# Mutating a nanobody against urease

The target is urease from Pseudomonadota: MLELRPTCEQCNKALPPASTEAMICSFECTYCRDCVERLQNVCPNCGGGFTPRPVRPAHAWRPGVSLEGHPATGKVTYNPVDLVAHARFVALLDGRPPEQR

The starting nanobody, numbered sequentially along its chain: EVQLVESGGGLVQAGGSLRLSCAASGFTVSDNNMGWYRQAPGKQRVVVASIYFGIEYIYPDSVKGRFTISRDNAKNTVYLQMNSLKPEDTAVYYCAKRRGLTYNADHWGQGTQVTVSS

This is the structural model for those sequences.
Amino acid sequence: MLELRPTCEQCNKALPPASTEAMICSFECTYCRDCVERLQNVCPNCGGGFTPRPVRPAHAWRPGVSLEGHPATGKVTYNPVDLVAHARFVALLDGRPPEQR
Amino acid sequence: EVQLVESGGGLVQAGGSLRLSCAASGFTVSDNNMGWYRQAPGKQRVVVASIYFGIEYIYPDSVKGRFTISRDNAKNTVYLQMNSLKPEDTAVYYCAKRRGLTYNADHWGQGTQVTVSS
Repeated sequence: MLELRPTCEQCNKALPPASTEAMICSFECTYCRDCVERLQNVCPNCGGGFTPRPVRPAHAWRPGVSLEGHPATGKVTYNPVDLVAHARFVALLDGRPPEQR
Repeated sequence: EVQLVESGGGLVQAGGSLRLSCAASGFTVSDNNMGWYRQAPGKQRVVVASIYFGIEYIYPDSVKGRFTISRDNAKNTVYLQMNSLKPEDTAVYYCAKRRGLTYNADHWGQGTQVTVSS
């Protein structure tokens, strides 16, 4: 099940479940849109691209399938990116889009 | 079981040299982002050097030209060569298996004390 993380891993910006600023990689590392732009759409952990995080409904349109039934995690992950090392890694990707990495 | 064992620390006079070693087991150093960090008394642990994809970096401007990171893949070992040591280099030095391209680490060694006397 998709884990809704409370903050951007790079800058600690709040990313509550309803936020439209949250971006995730395929392993669910979570960053705000501004940090994804600084990372040039390259995840510092897996090297893959990011996509907008889906919003989980607050209301249970189906029984038990909501934020109330499946709350977001409160666990803060703060993994500030080594931007120098990351930029060198981005250069090694030689402009490849995520699907060709 | 992942293990990182540092060695080579000690007391040295200013201007001297030390070579730190980090013997790794339970994973392959050449496949991973490996780093050396240091923690001076009363300060935060900070990155000193890293090696990943054959790319080496030395982080503090104050140690550039004096410190070199390297690895021996056959021995699964990472090294930190520290030359022209200064009293401000005094710290506990830690080897780390870094988490991707972040400053955080998945695993730390126990640390080795480096003390530089004036």

All structures and binding outcomes here are computed predictions, and none has been tested by experiment.

## CDR2, CDR3 and the urease surface

Round 1: what do Y59H and G100Y do together? The nanobody's Tyr59, in CDR2, hydrogen-bonds to urease Asp82 and rests against it. Its Gly100, in CDR3, only grazes urease Pro44 and Asn45.

Result: The modelled interaction gets much weaker, with no reliable binding pose, so the starting sequence remains the working design. Histidine may be too short to keep the hydrogen bond, or tyrosine may not fit a turn that suits glycine.

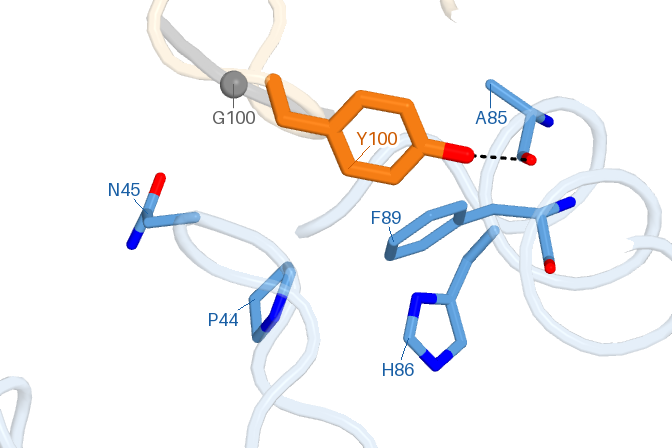
G100Y, with the old residue in gray, the new side chain in orange, and urease Pro44, Asn45, Ala85, His86 and Phe89 in blue. Throughout, dashed lines are the polar contacts of just the one model drawn; the description keeps to bonds found in a majority of the models.

Round 2: how does CDR2 respond to F53L and I55W? Its Phe53 lies against Phe89 on a urease helix, and its Ile55 against Arg88 on the same helix.

Result: The predicted interaction strengthens, and both mutations enter the working design. Trp55 contacts urease Arg88 and Leu92, while Leu53 just brushes urease Phe89 and Leu92. The nanobody's Tyr57 trades urease Arg88 for Ala85. The broad indole ring plausibly covers more of the helix, although either mutation could account for the gain.

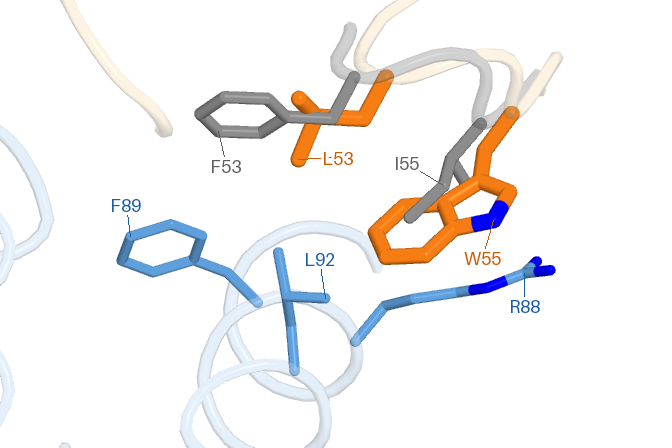
I55W and F53L beside urease Arg88, Phe89 and Leu92.

## Around urease Asn79

Round 3: what happens with T102Y and N104Q in CDR3? Thr102 sits against urease Pro44 and Asn79. Asn104 also touches that asparagine, forming hydrogen bonds to it and to the backbone of urease Tyr78.

Result: A far weaker modelled interaction, without a dependable pose, rules this pair out. Tyrosine may crowd the urease loops, and glutamine's extra carbon may carry its amide past the hydrogen-bond partners.

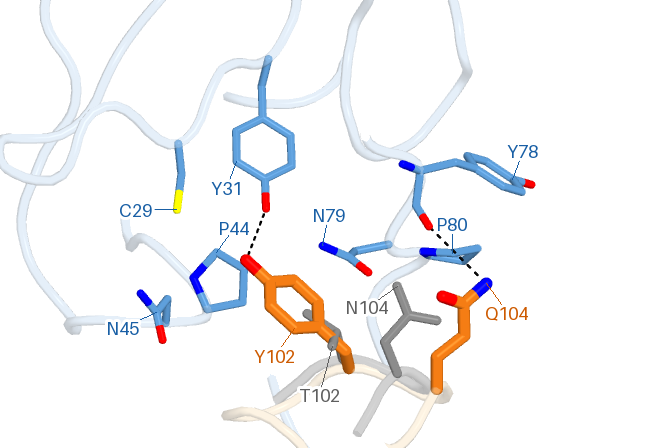
T102Y and N104Q among urease residues including Pro44, Tyr78 and Asn79.

Round 4: does R99K make a difference? In the working design, Arg99 of CDR3 makes only glancing contact with urease Asn45, Thr77 and Asn79.

Result: The modelled interaction is essentially unchanged, and the working design keeps arginine. Lys99 settles against urease Asn79. Both side chains are long and positively charged, which may make them interchangeable here.

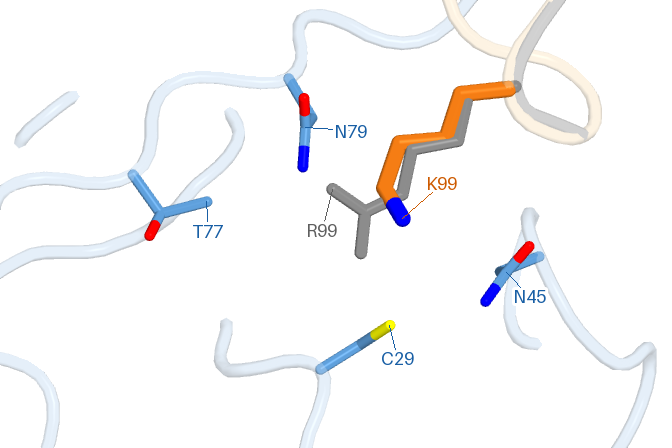
R99K near urease Cys29, Asn45, Thr77 and Asn79.

Round 5: what if R99K comes with Y52F? The nanobody's Arg99 still skims the same urease residues, and Tyr52 in CDR2 has no consistent contact with the target.

Result: This time the modelled interaction gets stronger, and both mutations are kept. Lys99 again meets urease Asn79. The nanobody's Phe52 and Trp55 now touch urease Ala85 in place of its Tyr57, and its Leu101 loses contact with urease His86. Since R99K alone was neutral, Y52F is the likely cause, perhaps because a ring without a hydroxyl sits more easily beside alanine's methyl group.

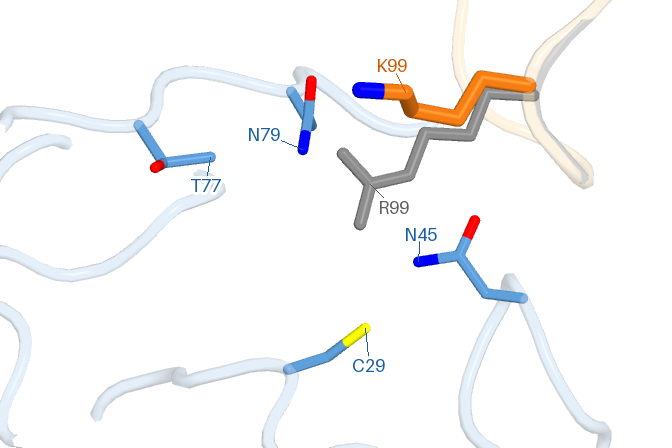
R99K, one of this round's mutations, with urease Cys29, Asn45, Thr77 and Asn79.

## The urease helix and neighbouring loops

Round 6: what is the effect of L101D and Y103H in CDR3? Leu101 makes backbone-to-backbone hydrogen bonds with urease Pro44 and Asp82, and nestles among urease Pro44, Ala85 and Phe89. Tyr103 pairs its backbone with that of urease Pro80 and lies along urease Pro80, Val81 and Asp82.

Result: The predicted interaction weakens sharply, no convincing pose emerges, and the pair is dropped. Aspartate would put a charge in a hydrophobic patch, which is usually costly, and histidine may cover the loop less well than tyrosine.

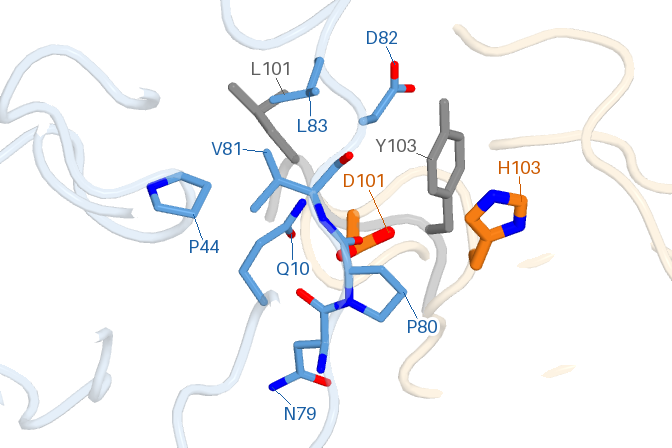
L101D and Y103H overlaid on the working design's pose, near urease Pro44, Pro80, Val81 and Asp82.

Round 7: what does returning to isoleucine with W55I do? The nanobody's Trp55 currently leans on urease Ala85 and Arg88.

Result: The modelled interaction gets weaker, so tryptophan stays. Ile55 touches urease Arg88 and Leu92. Elsewhere in the nanobody, Leu53 gains urease Phe89 and Leu92, Leu101 regains urease His86, and Phe52 loses urease Ala85. These contacts do not readily explain the decline, but the single mutation shows that tryptophan is preferred in this setting.

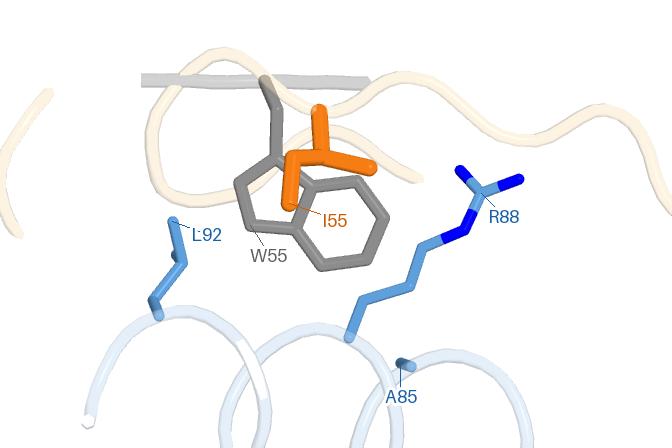
W55I facing urease Ala85, Arg88 and Leu92.

Round 8: how do W55Q and G100L fare? The nanobody's Trp55 rests on urease Ala85 and Arg88, while its Gly100 lightly touches urease Pro44 and Asn45.

Result: The nanobody cannot be placed with confidence, and its modelled interaction is much weaker. Neither mutation is kept. Glutamine gives up aromatic surface, and leucine may strain the loop. Both replacements of Gly100 have now accompanied large losses, though each came with another mutation.

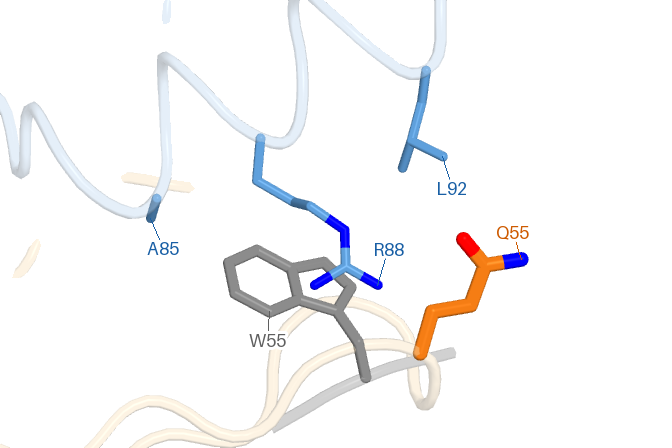
W55Q superimposed on the working design's pose, with urease Ala85, Arg88 and Leu92.

Round 9: what about K99N alone? The nanobody's Lys99 lies against urease Asn79.

Result: The predicted interaction becomes far weaker, with no trustworthy pose, and lysine is retained. Arginine and lysine both serve here, so the position seems to need length, positive charge or both. That modest contact does not by itself explain so large an effect.

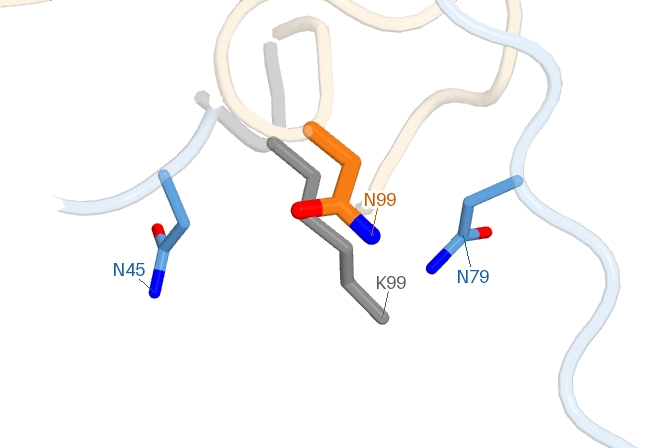
K99N next to urease Asn45 and Asn79.

## CDR1 and the stretch from urease Pro80 to Leu92

Round 10: what does N33M do in CDR1? Asn33 makes no lasting contact with urease.

Result: The modelled interaction grows stronger, and Met33 joins the working design. It touches urease Ala85, which the nanobody's Phe52 and Trp55 give up. Trp55 gains urease Leu92, and neighbouring Tyr57 gains urease Ala85 and Arg88. Methionine's flexible, nonpolar chain probably reaches a surface that asparagine cannot, letting CDR2 resettle along the helix.

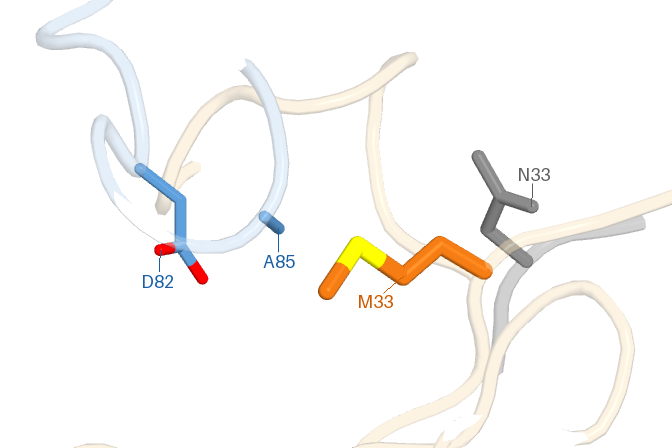
N33M with urease Asp82 and Ala85.

Round 11: what follows from R98S and Y103N in CDR3? Arg98 forms a salt bridge with urease Asp82. Tyr103 covers urease Pro80, Val81 and Asp82 and shares a backbone hydrogen bond with the proline.

Result: The modelled interaction weakens greatly and has no well-defined pose, so the pair is set aside. Serine cannot form the salt bridge and asparagine lacks a ring to lay over the loop. Either loss might be enough.

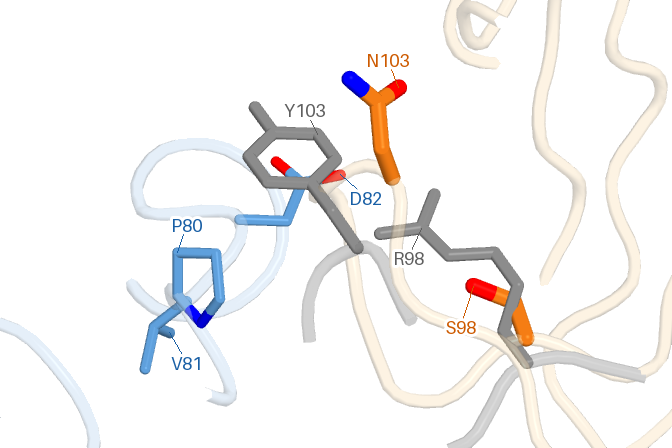
Y103N and R98S placed on the working design's pose, beside urease Pro80, Val81 and Asp82.

Round 12: how does W55S affect the interface? The nanobody's Trp55 now spans urease Arg88, Phe89 and Leu92.

Result: With serine, the predicted interaction is much weaker and the pose uncertain, so Trp55 remains. Together with the milder loss for isoleucine, this suggests that the helix favors a large hydrophobic partner.

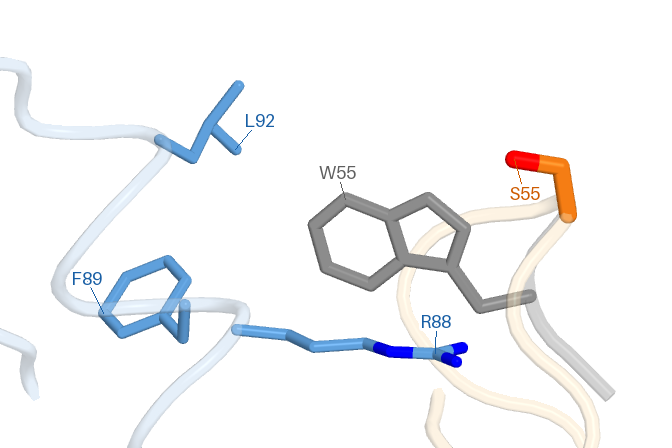
W55S overlaid on the working design's pose, opposite urease Arg88, Phe89 and Leu92.

## Along the urease loop from Tyr78 to Asp82

Round 13: what comes of K99T and N104F? The nanobody's Lys99 now only brushes urease Asn79, while its Asn104 hydrogen-bonds to that residue and to the backbone of urease Tyr78.

Result: The modelled interaction is far weaker, with no credible pose, and both mutations are discarded. Phenylalanine's side chain cannot make those hydrogen bonds. Threonine, short and uncharged like asparagine in round 9, may also contribute.

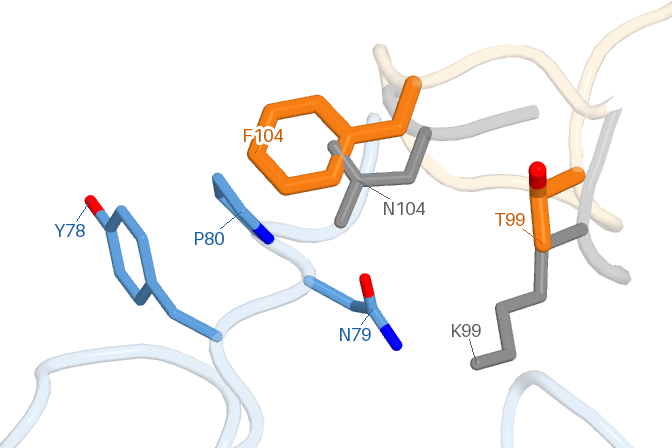
N104F and K99T near urease Tyr78, Asn79 and Pro80.

Round 14: what if R98M and K99R shift the arginine one place along CDR3? Arg98 is paired with the charge of urease Asp82, and Lys99 grazes urease Asn79.

Result: No reliable pose is found, the predicted interaction gets much weaker, and the working design stands. Arginine and lysine were comparable at position 99 earlier, so the likelier cause is R98M, which removes the charge needed for the salt bridge.

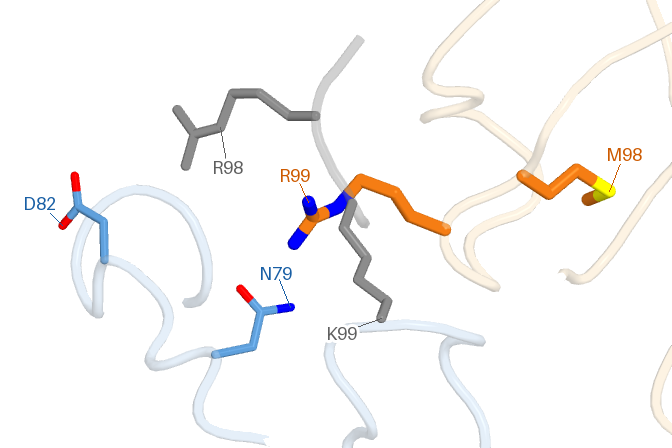
K99R and R98M with urease Asn79 and Asp82.

Round 15: what happens when Y57F and Y103R replace two nanobody tyrosines? Tyr57 contacts urease Val84, Ala85 and Arg88. Tyr103 runs along urease Pro80, Val81 and Asp82.

Result: The modelled interaction weakens markedly, and neither mutation is adopted. Phe57 keeps the same partners. Arg103 preserves the backbone hydrogen bond to urease Pro80 and still touches that residue and Asp82, but loses urease Val81. A flexible, charged chain may cover this loop poorly, although the contacts change little for such a loss and the missing hydroxyl at nanobody position 57 could matter too.

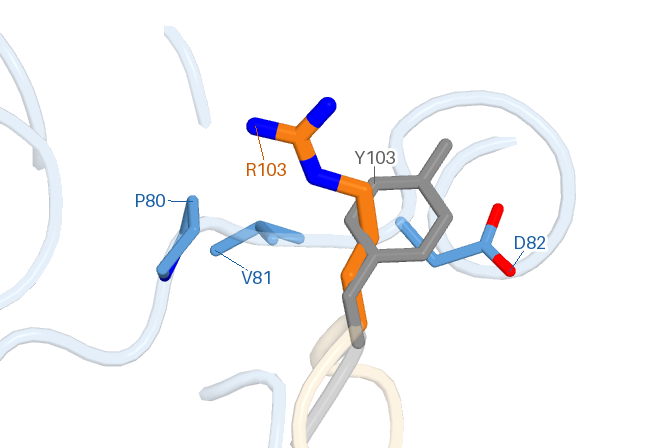
Y103R alongside urease Pro80, Val81 and Asp82.

Round 16: how do two histidines, M33H and N104H, behave? The nanobody's Met33 touches urease Ala85, and its Asn104 hydrogen-bonds to urease Asn79 and the Tyr78 backbone.

Result: A much weaker predicted interaction leaves the working design as it is. His33 only skims urease Asp82 and Ala85. His104 rests on urease Asn79 without the hydrogen bonds, and the nanobody's Thr102 loses urease Pro44. Poorer packing and lost polar contacts may both play a part.

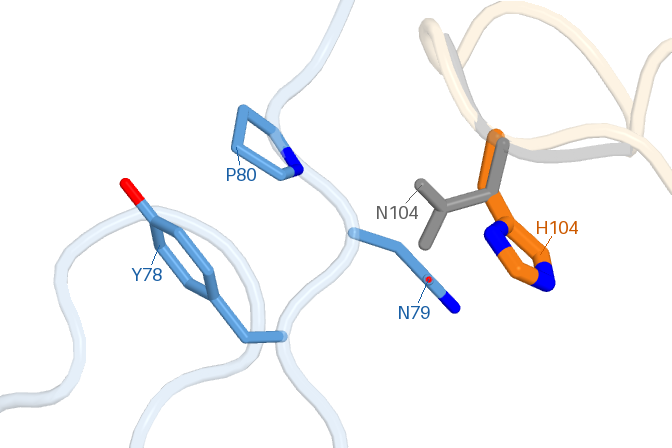
N104H beside urease Tyr78, Asn79 and Pro80.

Round 17: what do R98Y and L101N do to CDR3? Arg98 supplies the salt bridge to urease Asp82. Leu101 sits among urease Pro44, Ala85, His86 and Phe89, its backbone hydrogen-bonded to urease Pro44 and Asp82.

Result: The modelled interaction gets far weaker, with no clear pose, and the pair is rejected. Tyrosine removes the positive charge, and asparagine brings a polar group into a largely nonpolar patch. Either could be responsible.

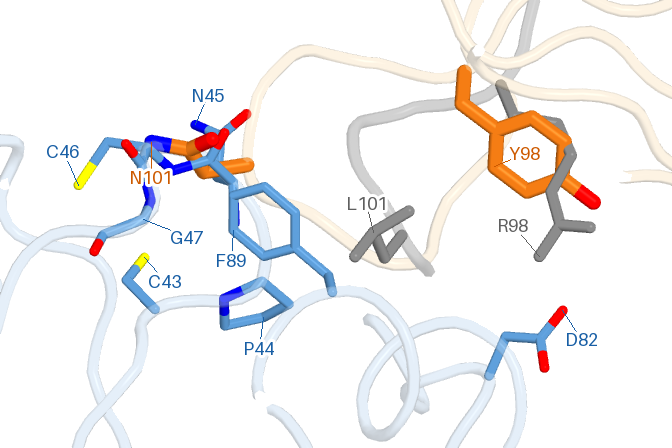
L101N and R98Y laid onto the working design's pose, near urease Pro44, Asp82 and Phe89.

## The whole interface

The best design is the one from round 10, carrying N33M, Y52F, F53L, I55W and R99K. Its modelled interaction is much stronger than that of the starting nanobody, and its interface is predicted with confidence.

Its sequence: EVQLVESGGGLVQAGGSLRLSCAASGFTVSDNMMGWYRQAPGKQRVVVASIFLGWEYIYPDSVKGRFTISRDNAKNTVYLQMNSLKPEDTAVYYCAKRKGLTYNADHWGQGTQVTVSS

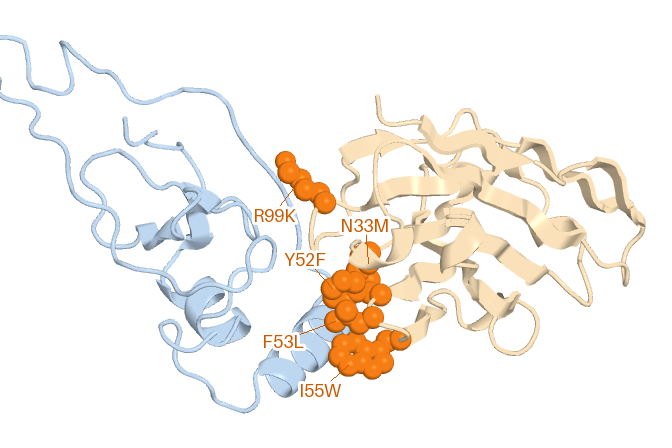
The final complex, with urease in pale blue, the nanobody in pale orange and the side chains that differ from the start as orange spheres.

Against the urease helix, the predictions favor hydrophobic and aromatic side chains. The nanobody's Met33 meets urease Ala85, its Trp55 covers urease Arg88, Phe89 and Leu92, and its Tyr57 lies over urease Val84, Ala85 and Arg88. Phenylalanine also seems preferable to tyrosine at nanobody position 52, though it is not a main contact in the final model.

Against the urease loops, they favor the contacts the nanobody starts with. Its positively charged Arg98 and hydrogen-bonding Tyr59 hold urease Asp82. Its nonpolar Leu101 bridges urease Pro44 and the helix, and its aromatic Tyr103 covers urease Pro80 to Asp82, both anchored by backbone hydrogen bonds. Its compact Thr102 and Asn104 sit against urease Asn79, the latter supplying hydrogen bonds.

The predictions argue most directly against a smaller side chain at nanobody position 55 and a short, neutral one at 99, where lysine or arginine serves. They also disfavor adding bulk at 100, 102 or 104, removing the charge at 98, making 101 polar, or replacing the tyrosine at 59 or 103, though each of these cautions rests on paired mutations.